Biochemist: What is the target, and where is its site?

Structural biologist: It is an ABC transporter protein from Desulfovibrionales, possibly just one domain. The site combines loops with a helix bearing hydrophobic and charged side chains.

Biochemist: The target sequence is: MRSFLCFFALVCLAACSTTSQHKPGDFQAPVQRGLEENSTIERPFQVNDPWEGFNRNMYHFNAQLDRYVYLPVVRVYEQVLPDSVQKGISNIFNNLKEIPIFVNSVLQGKAKKASVSLGRFIFNTTIGLGGIMDVLGNGGIPQENEDFGQTLGFWGVPPGPYLVLPVFGPSNMRDTAGLVPNAAMTLNPADFVFDGLSWTVRSSASLGVYAVWAVDARHQIKFRYYETGSPFEYQLVRFLYMKKRELDIAK

Our starting minibinder is: MSLEEVLKEFKKFLKENNKDPLYEEVLKEVELYLKNIDEFSEEEKEDFKEFFKLMFEYFKKRR

Backbone model:
């Protein structure tokens, strides 16, 4: 539990020291600087980032998207719904994540994680009323952390170049390639539920669910772009992402 | 403060709170920078000082 949520929470907490990003009037990104210079000295904080120019532009695009669209929508969601409803929604979507967590745990041969994920899914779906309540989490059994990017890494696929994705944020080539299979592990079971509805109701319900899912996903993430105010935030986030993914694979 | 002093204080902090694998990874990086400190130009030392101050503040708040 602590490793994932603590990482995202700590990024958000570090960002609280940068209130200057939220000054009245204009959105102003801090001036960003590179650490790399014309030097032959090996630098231990280096990350394989051949597309740094693109990644910095995408980082800025995500900050703009967050400021003008994504976070305002999340803020309305947080104000319109009671906290208990927000928690229930988060629990339902997190319960769906047990499916790819289980599959990826099996693919990595991690029997303990697979058993925990299966048990969490069964109990939280049944006793937890379809996932509304995180019964096992409240009982001290937190959700495991697995995805297909980690499975690829466990199988020996190197991370490849660092990549900042539009909307999704920090990633790398391996983890980006892992997004599609991981999403398929989650979305196929969800589509099974919707197939029992009429075509008109199914289409409208699917759009509504995916919209709420996107809002809930951002609601759960405390990270804020440019909240540190530092010219070196890009390098900090890049380093922390790549190291966290390395550690996640080794667990 | 100099880069060397920042790195030494950060190293001390990381060792005192060494219960998280991320702290171990960062400690390795801090020690490597300390080992190579004489090979950096003054401009590089200033940039690294600011970066390690940022990292140090991040880990202090993480605690």

Structural biologist: All the structures and binding changes we discuss are computed, and none has been checked by measurement.

Biochemist: What does Phe51Asn do in the binder's third helix?

Structural biologist: It is predicted to be severely damaging. Phe51 nestles among target Leu35, Phe45, Phe232, Gln235 and Leu236, whereas the mutant has no reliable placement. A small polar amide probably cannot fill this greasy pocket.

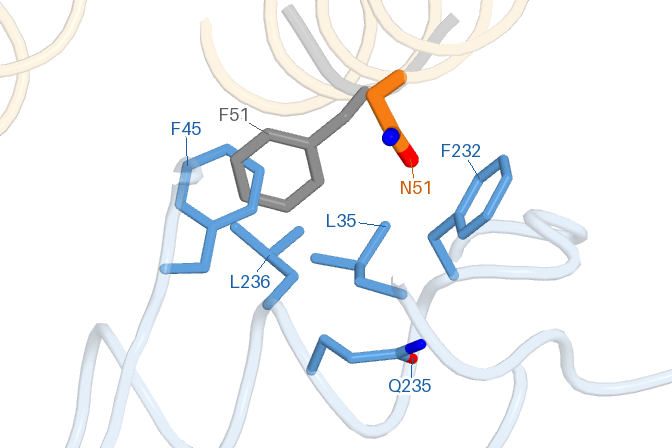
Phe51Asn beside target Leu35, Phe45 and Phe232, with the old side chain gray, the new orange and target residues blue. In every panel, a dashed line is a polar contact in that particular model; the discussion ignores those that don't recur across predictions.

Biochemist: And Glu43Lys, in the same helix?

Structural biologist: It is predicted to be tolerated. Neither side chain holds a steady target contact here, though binder Phe40 gains one with target Arg43. We keep the starting design.

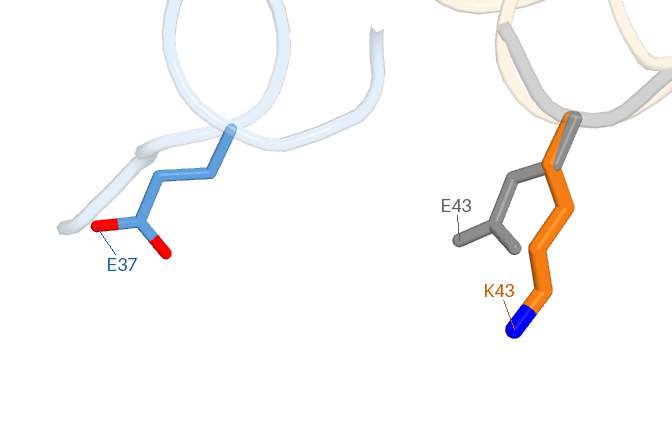
Glu43Lys with target Glu37.

Biochemist: How about Leu22Met, in the second helix?

Structural biologist: That mutant is predicted to bind better and becomes the current lead. Leucine touches only target Leu247, while methionine also reaches Leu240, Lys243 and Lys244. Its flexible chain may lie well along the lysines' hydrocarbon stems.

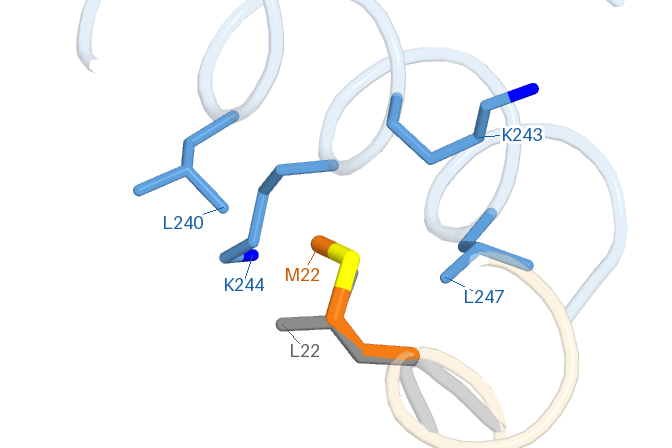
Leu22Met with target Leu240, Lys243, Lys244 and Leu247.

Biochemist: What happens with Asp47Ala, in the third helix?

Structural biologist: It comes out far behind in the prediction. Aspartate forms a salt bridge with target Arg33 and rests against Phe232; with alanine, the complex is uncertain. Losing the charge pair is a plausible cause.

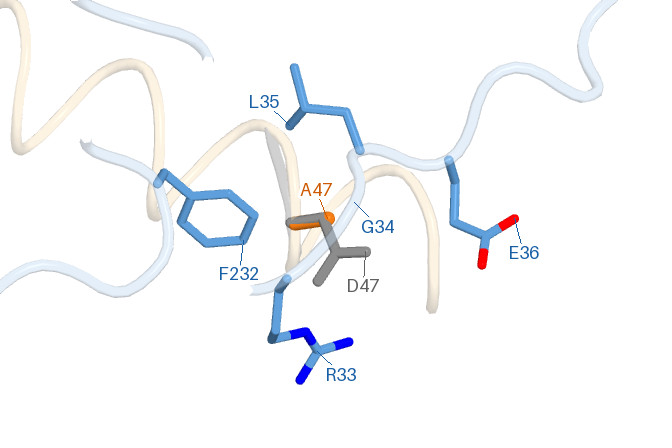
Asp47Ala laid onto the earlier design's pose, with target Arg33 and Phe232.

Biochemist: And Glu29Val, in the second helix?

Structural biologist: The mutant is predicted to bind much worse. Glutamate lies against target Pro44, Phe45 and Phe239 and hydrogen-bonds to the Phe45 backbone. Valine yields no convincing binding mode, perhaps because its branched shape fits poorly.

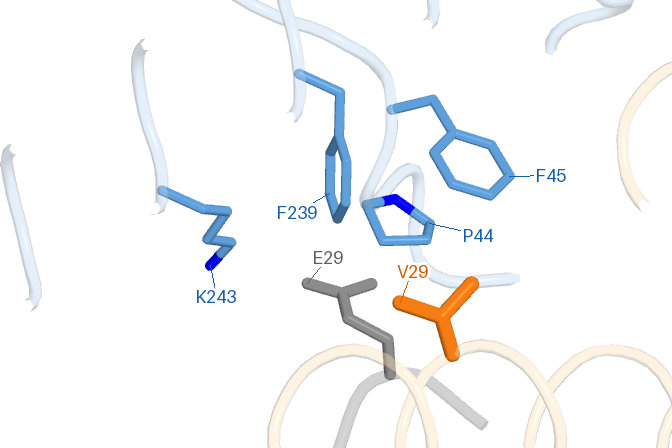
Glu29Val with target Pro44, Phe45 and Phe239.

Biochemist: What about Leu54Pro, in the third helix?

Structural biologist: It is predicted to be damaging. Leucine contacts target Thr228, Ser230, Phe232 and Leu236; proline retains only Ser230. The binder shifts, its Val26 and Met55 leaving target Phe239 and its Phe51 leaving Gln235. Proline likely offers too little bulk and may distort the helix.

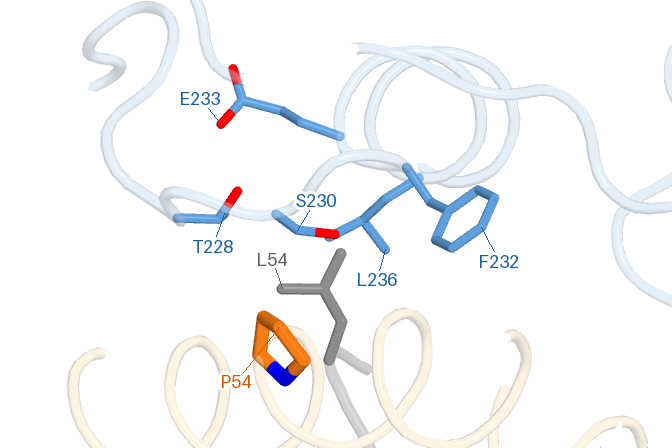
Leu54Pro with target Thr228, Ser230, Phe232 and Leu236.

Biochemist: And Leu54Glu?

Structural biologist: That comes out far behind in the prediction, with no dependable docking in place of leucine's contacts. Burying a charge beside target Phe232 and Leu236 is probably costly. Both replacements suggest a need for hydrophobic bulk.

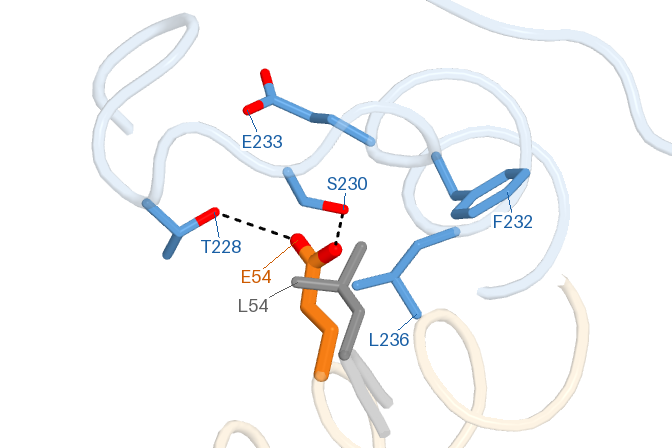
Leu54Glu with target Phe232, Glu233 and Leu236.

Biochemist: How does Phe48Tyr fare in that helix?

Structural biologist: It is predicted to be advantageous and joins the current lead. The ring stays against target Leu35, gives up Arg43 and gains a hydrogen bond to the Glu36 backbone. The added hydroxyl may suit the loop's exposed polar groups.

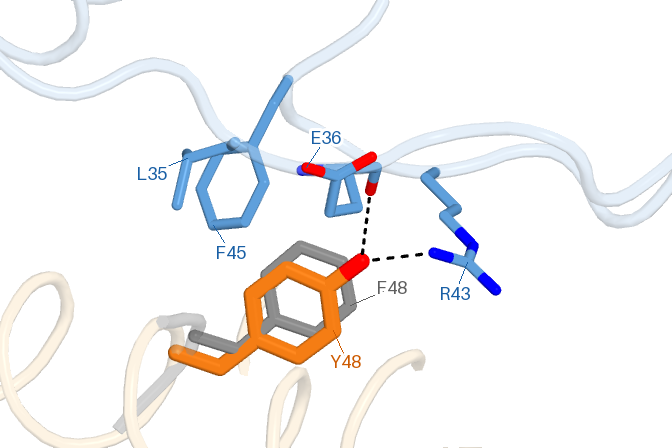
Phe48Tyr with target Leu35, Glu36 and Arg43.

Biochemist: And Leu32Met, in the second helix?

Structural biologist: The prediction is essentially unchanged. Both side chains lean on target Pro44, apparently equally well, so leucine stays.

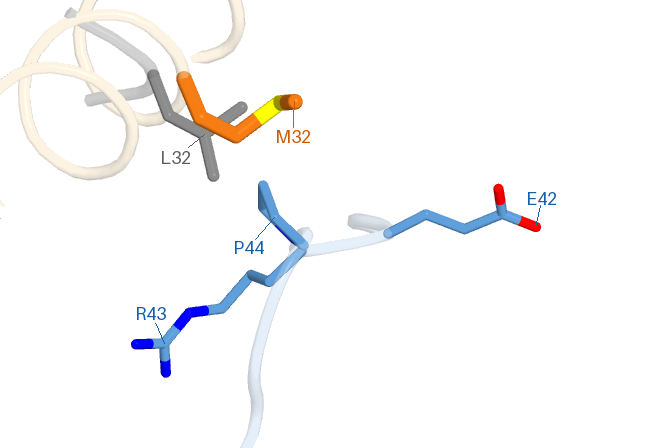
Leu32Met with target Glu42, Arg43 and Pro44.

Biochemist: What does Glu29Pro do?

Structural biologist: It comes out ahead in the prediction and enters the current lead. Glutamate now touches target Pro44 and Phe239, without its earlier hydrogen bond, and proline adds Phe45. Binder Leu32, Tyr48 and Met55 gain target Glu42, Pro44 and Phe45 respectively, while binder Val26 and Tyr33 lose Phe239 and Phe45. Given valine's result, the compact ring probably matters more than hydrophobicity alone.

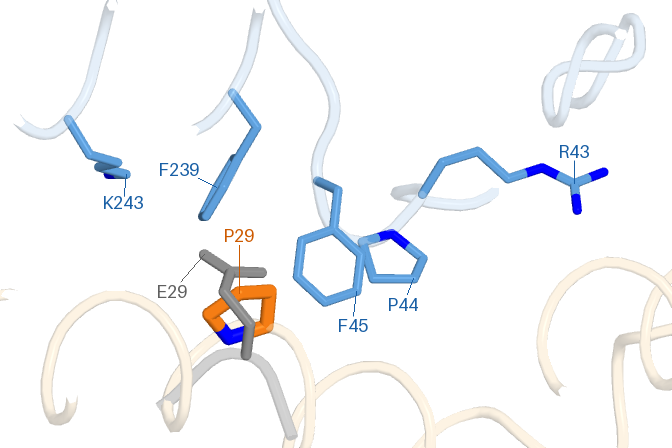
Glu29Pro with target Pro44, Phe45 and Phe239.

Biochemist: How about Met55Ala, in the third helix?

Structural biologist: It is predicted to be highly damaging. Methionine spans target Phe45, Leu236 and Phe239, but alanine reaches only Phe45. Nearby contacts rearrange, with binder Pro29 losing target Phe239. The shorter side chain presumably leaves a cavity.

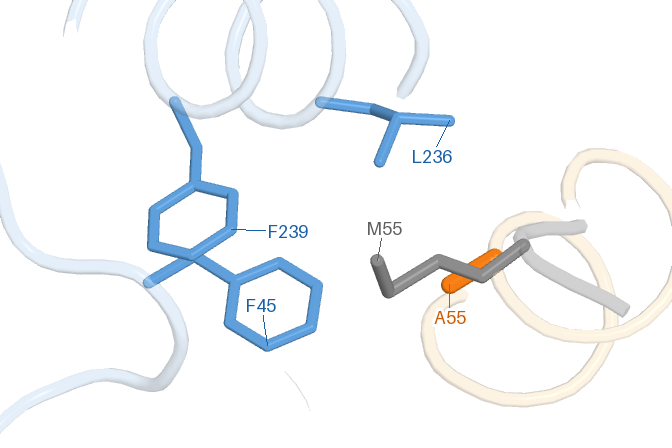
Met55Ala with target Phe45, Leu236 and Phe239.

Biochemist: And Lys11Arg, in the first helix?

Structural biologist: The mutant is predicted to bind better, so the current lead takes arginine. Neither residue steadily touches the target, leaving the gain unexplained by contacts.

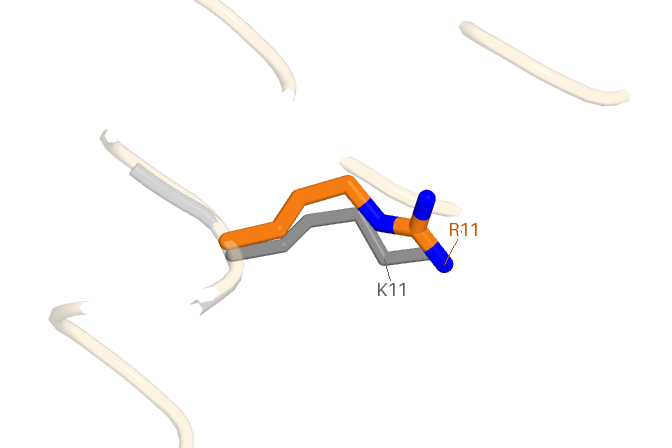
Lys11Arg, with no target residue close enough to draw.

Biochemist: What about Phe40Ile, in the loop between the second and third helices?

Structural biologist: It falls far behind in the prediction. Phenylalanine covers target Ile41 and Arg43; isoleucine keeps just Ile41. Binder Tyr33 and Asn36 gain contacts, but Pro29 and Tyr48 lose target Phe239 and Pro44. A flat ring may suit the arginine better.

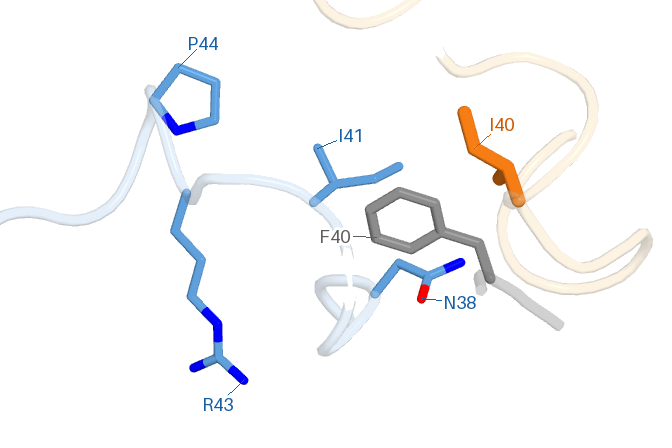
Phe40Ile with target Ile41 and Arg43.

Biochemist: And Glu44Tyr, in the third helix?

Structural biologist: It is predicted to bind far worse. Glutamate touches target Glu37 and forms a salt bridge with Arg43, whereas tyrosine finds no steady partner. Binder Phe40 also loses that arginine, suggesting the salt bridge helps position it.

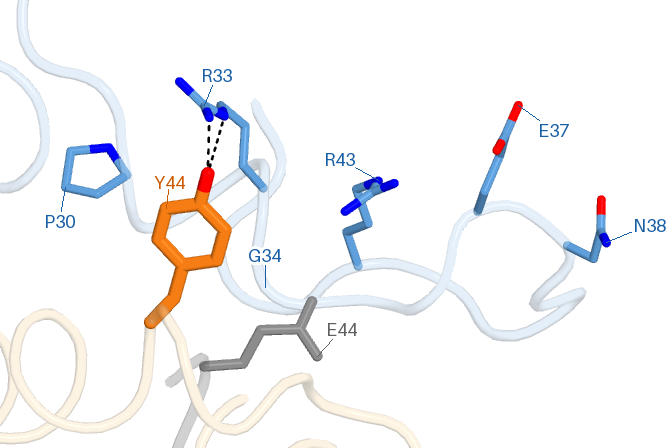
Glu44Tyr with target Glu37 and Arg43.

Biochemist: What happens with Glu24Arg, in the second helix?

Structural biologist: It is predicted to be strongly damaging, although neither residue steadily contacts the target. Despite some new contacts elsewhere, binder Phe40 and Glu44 lose target Arg43, and binder Pro29 loses Phe239. The effect seems indirect, and its cause is unclear.

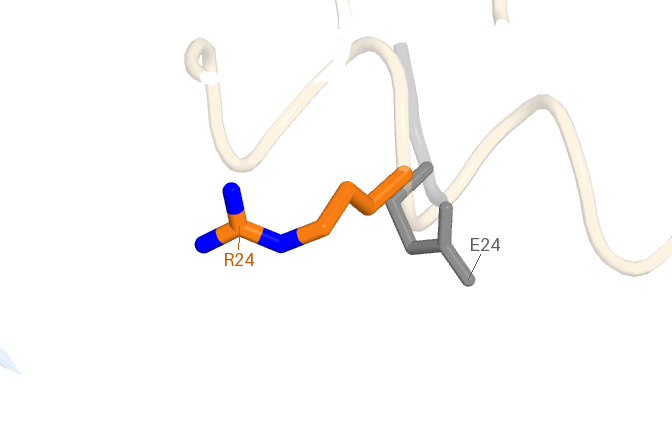
Glu24Arg, with no target residue close enough to draw.

Biochemist: And Val30Thr, in the same helix?

Structural biologist: It is predicted to be tolerated. These similarly shaped residues only graze target Phe45, though binder Met55 loses its contact with Phe239. The current lead keeps valine.

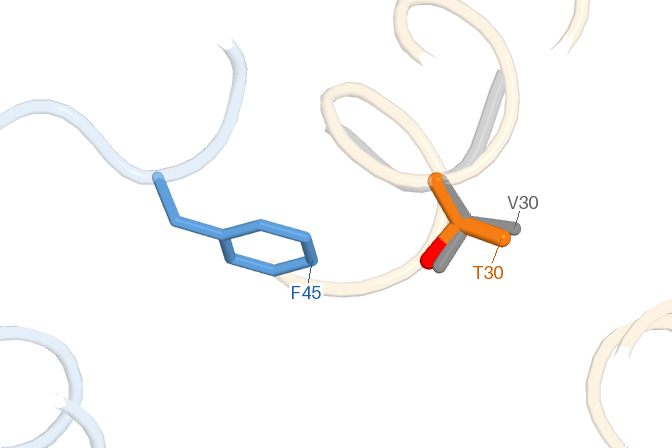
Val30Thr with target Phe45.

Biochemist: Which design is best overall?

Structural biologist: Lys11Arg/Leu22Met/Glu29Pro/Phe48Tyr is predicted to bind far better than the start, with a confidently modelled interface. Its sequence is: MSLEEVLKEFRKFLKENNKDPMYEEVLKPVELYLKNIDEFSEEEKEDYKEFFKLMFEYFKKRR

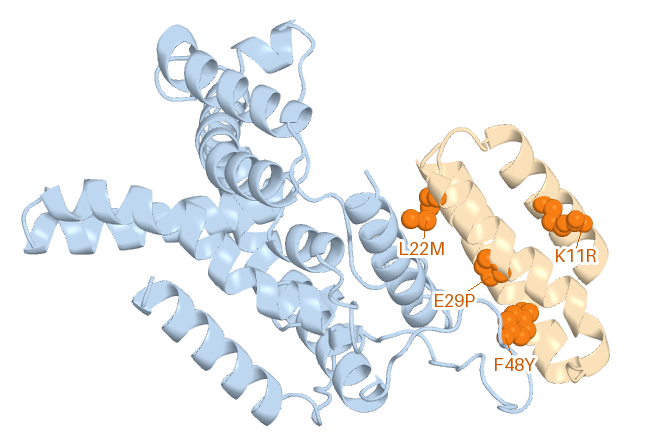
The final complex, with the target pale blue, the binder pale orange and side chains differing from the start as orange spheres.

Biochemist: So what does this target want from a binder?

Structural biologist: The predictions favor a well-filled hydrophobic center, with binder Phe51, Leu54 and Met55 together covering target Leu35, Phe45, Phe232, Leu236 and Phe239. Around it, they favor compact Pro29 against target Pro44 and Phe45, flexible Met22 along the target helix, and aromatic Phe40 and Tyr48 against the loop, although the tyrosine's hydrogen bond is absent from the final model. Acidic binder residues Asp47 and Glu44 pair with target Arg33 and Arg43. Arginine at binder position 11 and glutamate at 24 are also preferred, for reasons the contacts do not reveal.

Binder positions 30, 32 and 43 each tolerate the mutation tried, though Glu43 does pair with target Arg33 in the final model. The predictions argue against shrinking the central side chains or making them polar, removing the acids at 44 and 47, and placing valine at 29, isoleucine at 40 or proline at 54.